Mutating an antibody Fv against a bS18 alanine N-acetyltransferase

The target is the [ribosomal protein bS18]-alanine N-acetyltransferase of an Oscillospiraceae bacterium, and the binder is an antibody Fv. All structures and outcomes here are computed, so every statement about binding is a prediction with no measurement behind it.

Target sequence: MIEFVLMEKRHLDGLVKVEEECFNSGYAKNTFEKELENKIAVYFVAEEADEVLGYAGMWNICGSADIMNVGVLKKNRCMGIAQKLLFVIEDYCRRNNVFEINLEVRKSNIPARNLYKKLGYNEIDVRKGYYDGKEDAVIMKKILTGDEK

Starting design: VH: DVQLQESGPSLVKPSQTLSLTCSVTGDSITYQAWSWIRKFPGNRLEYMGYVVSEDNTYYNPSLKSRISITRDTSKNQYYLDLNSVTTEDTATYYCANHTLEYWGQGTLVTVSA VL: DIVLTQSPATLSVTPGNSVSLSCRASQSVFAALHWYQQKSHESPRLLIKFASTRMSGIPSRFSGSGSGTDFTLSINSVETEDFGMYFCQQVAEHPMTFGGGTKLEIK

Predicted structure:
Amino acid sequence: MIEFVLMEKRHLDGLVKVEEECFNSGYAKNTFEKELENKIAVYFVAEEADEVLGYAGMWNICGSADIMNVGVLKKNRCMGIAQKLLFVIEDYCRRNNVFEINLEVRKSNIPARNLYKKLGYNEIDVRKGYYDGKEDAVIMKKILTGDEK
Amino acid sequence: DVQLQESGPSLVKPSQTLSLTCSVTGDSITYQAWSWIRKFPGNRLEYMGYVVSEDNTYYNPSLKSRISITRDTSKNQYYLDLNSVTTEDTATYYCANHTLEYWGQGTLVTVSA
Amino acid sequence: DIVLTQSPATLSVTPGNSVSLSCRASQSVFAALHWYQQKSHESPRLLIKFASTRMSGIPSRFSGSGSGTDFTLSINSVETEDFGMYFCQQVAEHPMTFGGGTKLEIK
């Protein structure tokens, strides 16, 4: 049974593995340790039998949440884990006086953009060359007005 | 493209209410949260507050008893009301989205007898 | 309130030289610090968000660094269009606060 829980120290080795597979960055274990101490950061982990399957993190910026990363191991994709992580983040935001959620997504990533639109995000802007000077980002926002859907 | 424009009086007498309008074009006001910021003579910036909806506002505690920020979705506008002004409220007033990525041009309001 | 102290208050520079502007917070703001430019007769323009993320359309000669309490905005090879005011802002907690600014002027 997959559980969605707040990030803890016990998750760090698994999180490094997800980060290495999903992103072309060498996130050091101590980077996640620093995020544990960051009072504006909130990370949720999808886990099963002590295995980290994926994660999503955000920073709460005075009631405006920025999604930092969403990562799911390739073998665990297409199981709705990313969507559930986003639901858990949104539920957390509603319970903690967060009124909007922001994210950036590659312009070419049509599946992710379609998922976010389905979840109620609006495309607000395009930031040219955001990804390594080569690819544009679509900026998406969701206002949390107290609607329950 | 989102654009913001402040409008309102350039001169207000002490003890009166300063009332400003921000007109938003290029997107629905309901897609974001909106802020007011002011810049005093001498280049000091102050974050005044934001509005998300009628039930969700924030006001800087330094202004809490004097400030009101409201919106009108039918006009795609939001407003600043600052009560009981003094000469110390003389500043350039800016509207902006809450993440302060889009700013109006600013309007100078002088509080003088 | 979190106090942001910017230094120097004024920085005179010959175009082509590089400069660094300092912002110090009275308590940790983690990476929740933004940098703005304001030229004469213009509104503030967001340059750098979250200490180091350059906004789209901002020239690569601008960069930000730091975390916690000490932050730096660097401008490599200053151009004449860069002269004006620079402000830092903390967004870690309400009320959001700004530094007093650094004026970048021609030497």

Numbering runs sequentially along each chain, without an antibody numbering scheme. Binder residues are labelled heavy or light, and unlabelled residues belong to the target.

The starting design sits across several target strands and their neighbouring loops. Heavy A33, Y50, V52 and H98 gather around F99, while light A31, F50 and V91 cover W59 and I61. Light F30 rests against K39. Heavy E101 forms a salt bridge with R127, and light K49 forms another with E104. Each step mutates the working design, the best found so far, and is compared with it.

Step 1 combines heavy Y31R and light A31E. The predicted verdict on binding is an improvement. The heavy-chain tyrosine lay against N122 and I124, whereas the arginine only grazes N122, K141 and I143. Light E31 keeps the alanine's contact with W59 but brings a negative charge near E35. These contacts do not explain the gain, and neither mutation can be credited alone. Both enter the working design.

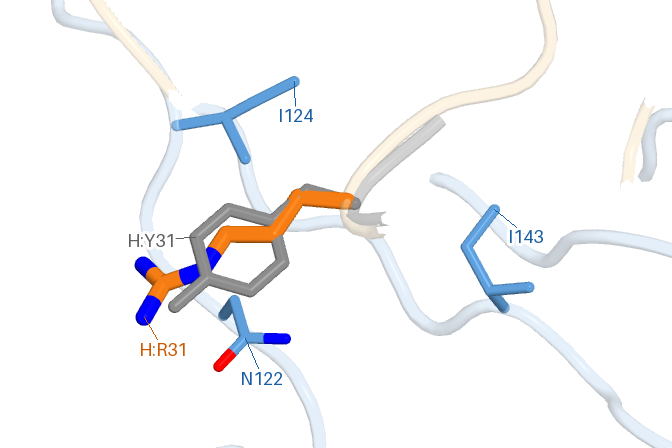
Heavy Y31R beside target N122, I124 and I143, with the old side chain in gray, the new one in orange and target residues in blue. Throughout, dashed lines are the polar contacts of just the one model drawn; some don't hold up in repeat predictions, and the text doesn't count them.

Step 2 pairs heavy R31Q with light V91A. In this model, the pair appears to leave binding no better or worse. The glutamine settles against N122 and hydrogen bonds to it, while the shorter light A91 gives up most of the valine's contact with I61. Hydrogen bonds also appear from heavy H98 to the C62 backbone and from light E31 to N38. Polar gains may offset lost packing. Neither mutation is kept.

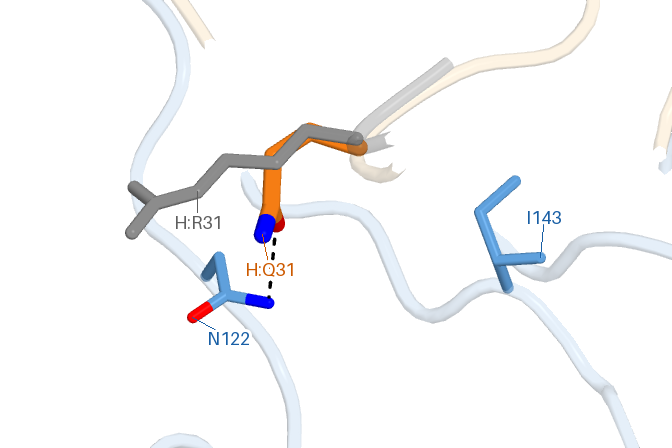
Heavy R31Q with target N122 and I143.

Step 3 makes light F30Y and light H94N. The computed outcome for engagement of the target is an improvement. The phenylalanine lay along N38 and K39, and the tyrosine extends that contact to I40. Light N94 stays against C62 but lacks the histidine's hydrogen bond to its backbone. Heavy R31 now rests on N122. Wider coverage of the loop by a ring with a polar tip is a plausible reason, though the mutations are not separated. Both carry forward.

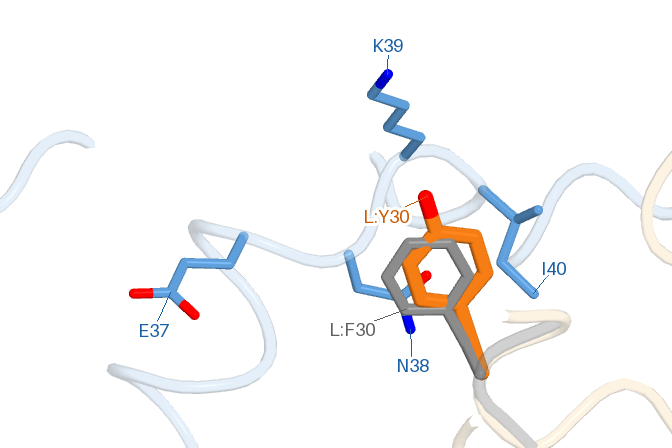
Light F30Y with target E37, N38, K39 and I40.

Step 4 combines heavy V52F and light F50K. The variant's affinity is estimated to be lower than that of the working design. Heavy F52 keeps the contact with F99 and adds I143. Light K50 still lies on W59 and I61 and forms a salt bridge with D66, which the phenylalanine simply touched. However, heavy R31 leaves N122 and heavy Q32 leaves K141. The bulkier heavy residue may shift its neighbours, or lysine may cover the hydrophobic patch less well than a ring. Both are dropped.

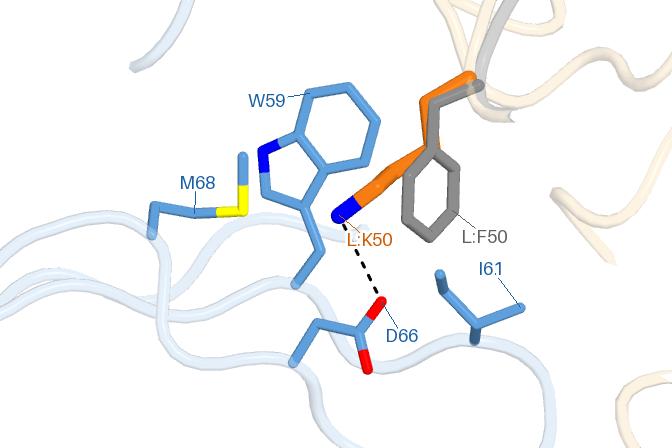
Light F50K with target W59, I61, D66 and M68.

Step 5 is heavy T99K alone. Judged against the working design, its predicted hold on the target is firmer. The threonine in CDR-H3 only brushed S64, E100 and K141. The longer, positively charged lysine reaches D66 and forms a salt bridge, and heavy Q32 gains contact with I124. The likely benefit is a charge pair from a previously underused position, with light F50 left in place. The mutation joins the working design.

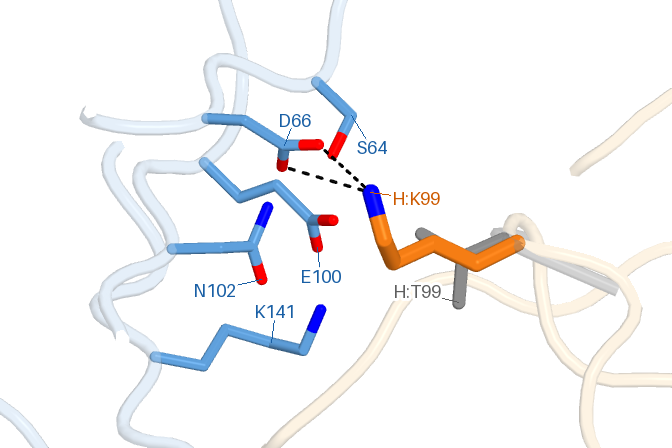
Heavy T99K with target S64, D66, E100, N102 and K141.

Step 6 pairs light A32S with light F50L. The modelled verdict is that binding worsens. The alanine was in faint contact with I40 and I61, and the serine skims only I40. Leucine keeps W59 and I61 but does not reach D66. A hydroxyl beside hydrophobic residues could be costly, as could the loss of the ring, and this step cannot tell the two apart. Neither is kept.

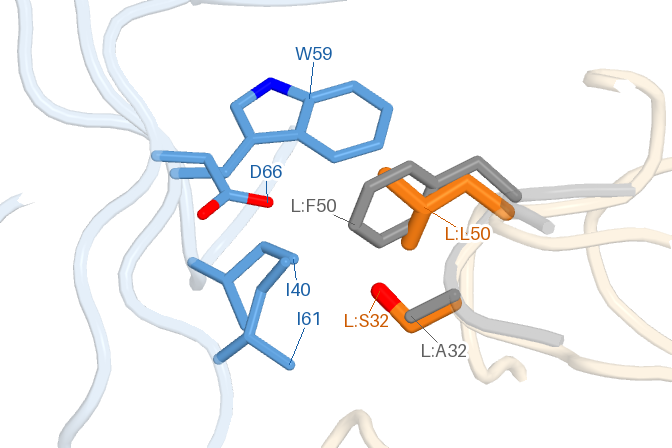
Light F50L and light A32S with target I40, W59, I61 and D66.

Step 7 is light Y30K. In this model, it appears to leave the Fv far worse at binding the target. Where the tyrosine covered N38, K39 and I40, the lysine hardly meets E37 and N38, and it makes no salt bridge with the glutamate. Light F50 also loses D66. Because the mutation is made alone, the loss traces to this position. A flexible cation is probably a poor substitute for a flat ring on a loop that carries its own lysine. The tyrosine stays.

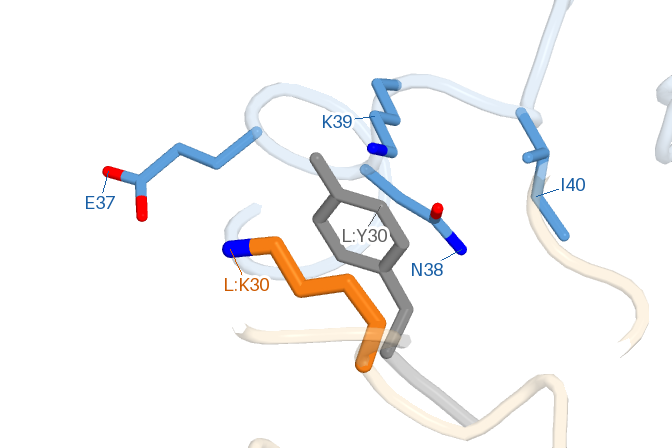
Light Y30K with target E37, N38, K39 and I40.

Step 8 makes heavy Y50L and light F50G. The predicted outcome for target engagement is a loss. Heavy L50 still touches F99, as the tyrosine did. Glycine has no side chain, and light position 50 loses all lasting contact with W59, I61 and D66. Uncovering that patch is the likelier cause, although the smaller heavy residue may contribute. The working design is unchanged.

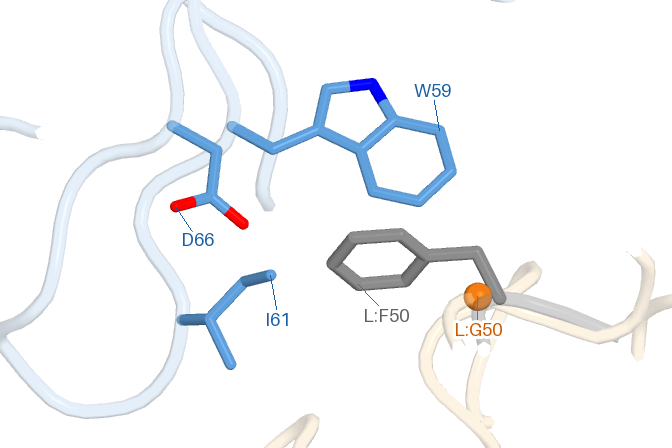
Light F50G with target W59, I61 and D66.

Step 9 combines light Y30K and light F50S. Affinity is estimated to be far below that of the working design. Light K30 rests on N38 but misses K39 and I40. The small, polar light S50 just grazes W59 and abandons I61 and D66. Since light Y30K gives a large predicted loss on its own, the serine's share is unclear. Both are discarded.

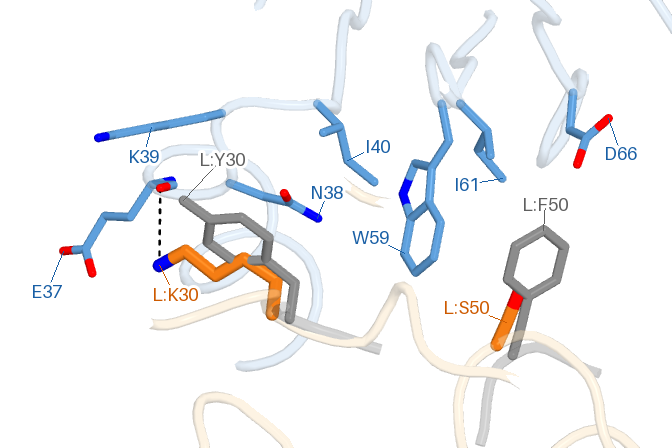
Light Y30K and light F50S with target E37, N38, K39, I40, W59, I61 and D66.

Step 10 is light K49Y, in the framework. Against the working design, the computed hold is neither firmer nor looser. The lysine paired with E104 but also sat close to the like charge of R127. Tyrosine removes both the attraction and the repulsion and hydrogen bonds to R127, which seems an even trade. The lysine is retained.

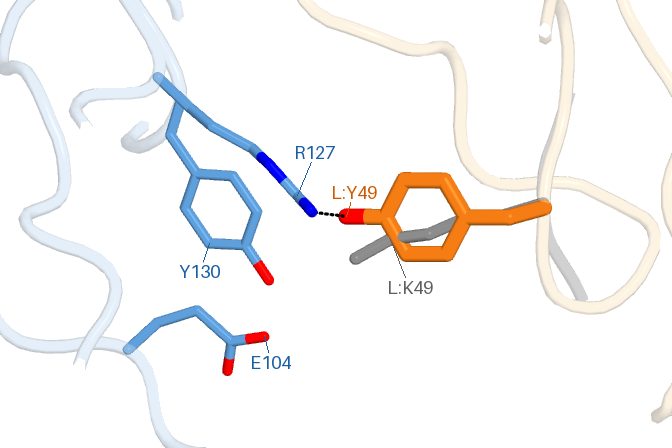
Light K49Y with target E104, R127 and Y130.

Step 11 pairs heavy Y102W with light F50L. The predicted verdict on binding is steady. Tryptophan lacks the tyrosine's hydroxyl and loses the hydrogen bond to D125, while the leucine again keeps W59 and I61 without D66. Heavy R31 and Q32 also slip away from N122, I124 and K141. The contacts do not explain why these losses cost so little. Leucine can evidently be tolerated at light 50 in this pairing, which casts some suspicion on light A32S in step 6. Neither mutation carries forward.

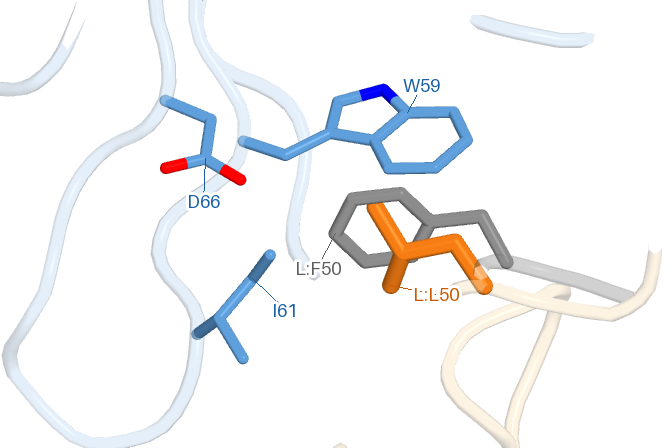
Light F50L with target W59, I61 and D66.

Step 12 is heavy E101D. In this model, binding appears about the same. The shorter aspartate preserves the salt bridge with R127, so either acid can reach it. Elsewhere, heavy K99 gains a hydrogen bond to S64 and heavy D1 comes near the like-charged D125. The glutamate remains.

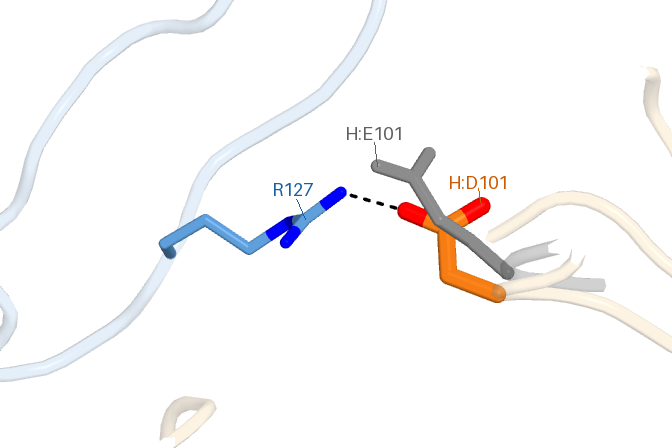
Heavy E101D with target R127.

Step 13 makes heavy S53Y and heavy Y102M. The computed outcome is no real change in engagement. Heavy Y53 lies against T145, which the serine scarcely reached. Methionine loses the hydrogen bond to D125 and finds no stable partner, and light S56 no longer leans on R127. The gain and losses may cancel, or these contacts may matter little. Neither mutation is adopted.

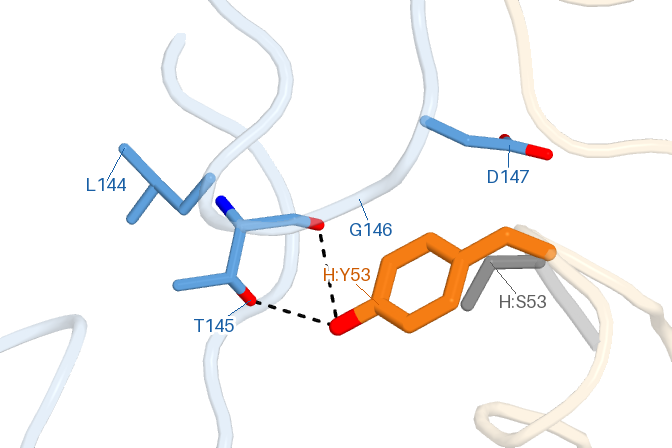
Heavy S53Y with target L144, T145, G146 and D147.

Step 14 combines heavy R31N and heavy E101L. Estimated affinity is close to that of the working design. Heavy position 31 exchanges its contact with N122 for a backbone hydrogen bond with K141, and the uncharged leucine gives up the salt bridge with R127. Heavy Q32 loses I124 and K141, and light F50 loses D66. The contacts leave the level result unexplained, though it suggests the R127 bridge is dispensable in this setting. Both mutations are set aside.

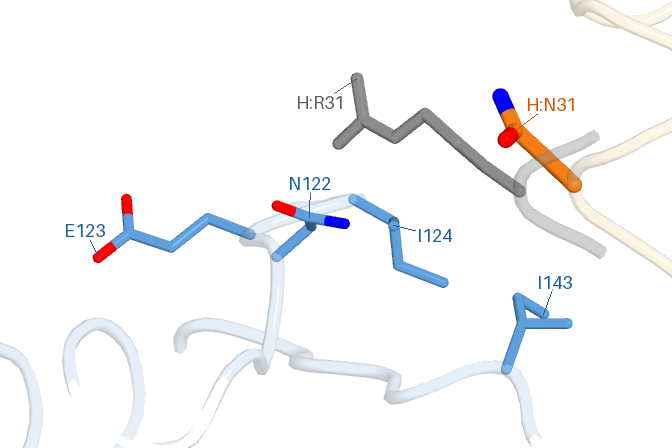
Heavy R31N with target N122, E123, I124 and I143.

The best design overall is the one reached in step 5, carrying heavy Y31R and T99K with light F30Y, A31E and H94N. It is predicted to bind far better than the starting design, and its interface is modelled with confidence.

Final design: VH: DVQLQESGPSLVKPSQTLSLTCSVTGDSITRQAWSWIRKFPGNRLEYMGYVVSEDNTYYNPSLKSRISITRDTSKNQYYLDLNSVTTEDTATYYCANHKLEYWGQGTLVTVSA VL: DIVLTQSPATLSVTPGNSVSLSCRASQSVYEALHWYQQKSHESPRLLIKFASTRMSGIPSRFSGSGSGTDFTLSINSVETEDFGMYFCQQVAENPMTFGGGTKLEIK

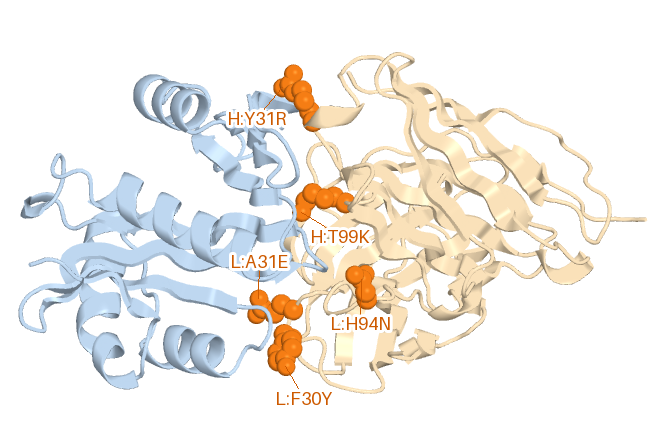
The whole final complex, with the target in pale blue, the binder in pale orange and the side chains that differ from the start as orange spheres.

For this target, the predictions favor an aromatic residue at light 30, here tyrosine, spread over N38, K39 and I40, and a lysine at heavy 99 paired with D66. These positions have the clearest support from single mutations. They also favor a large hydrophobic side chain at light 50 over W59 and I61, with phenylalanine the safest choice and leucine tolerated in one of two pairings. Heavy A33, Y50, V52 and H98 enclose F99 in both the starting and final designs, and the two variants that alter this group fare worse, though both also change light 50.

The predictions are more permissive around N122, D125 and R127, where heavy 31, 101 and 102 and light 49 accept other side chains with little net change. They argue most strongly against lysine at light 30. Glycine, serine or lysine at light 50 and serine at light 32 are also best avoided, on the weaker evidence of paired mutations.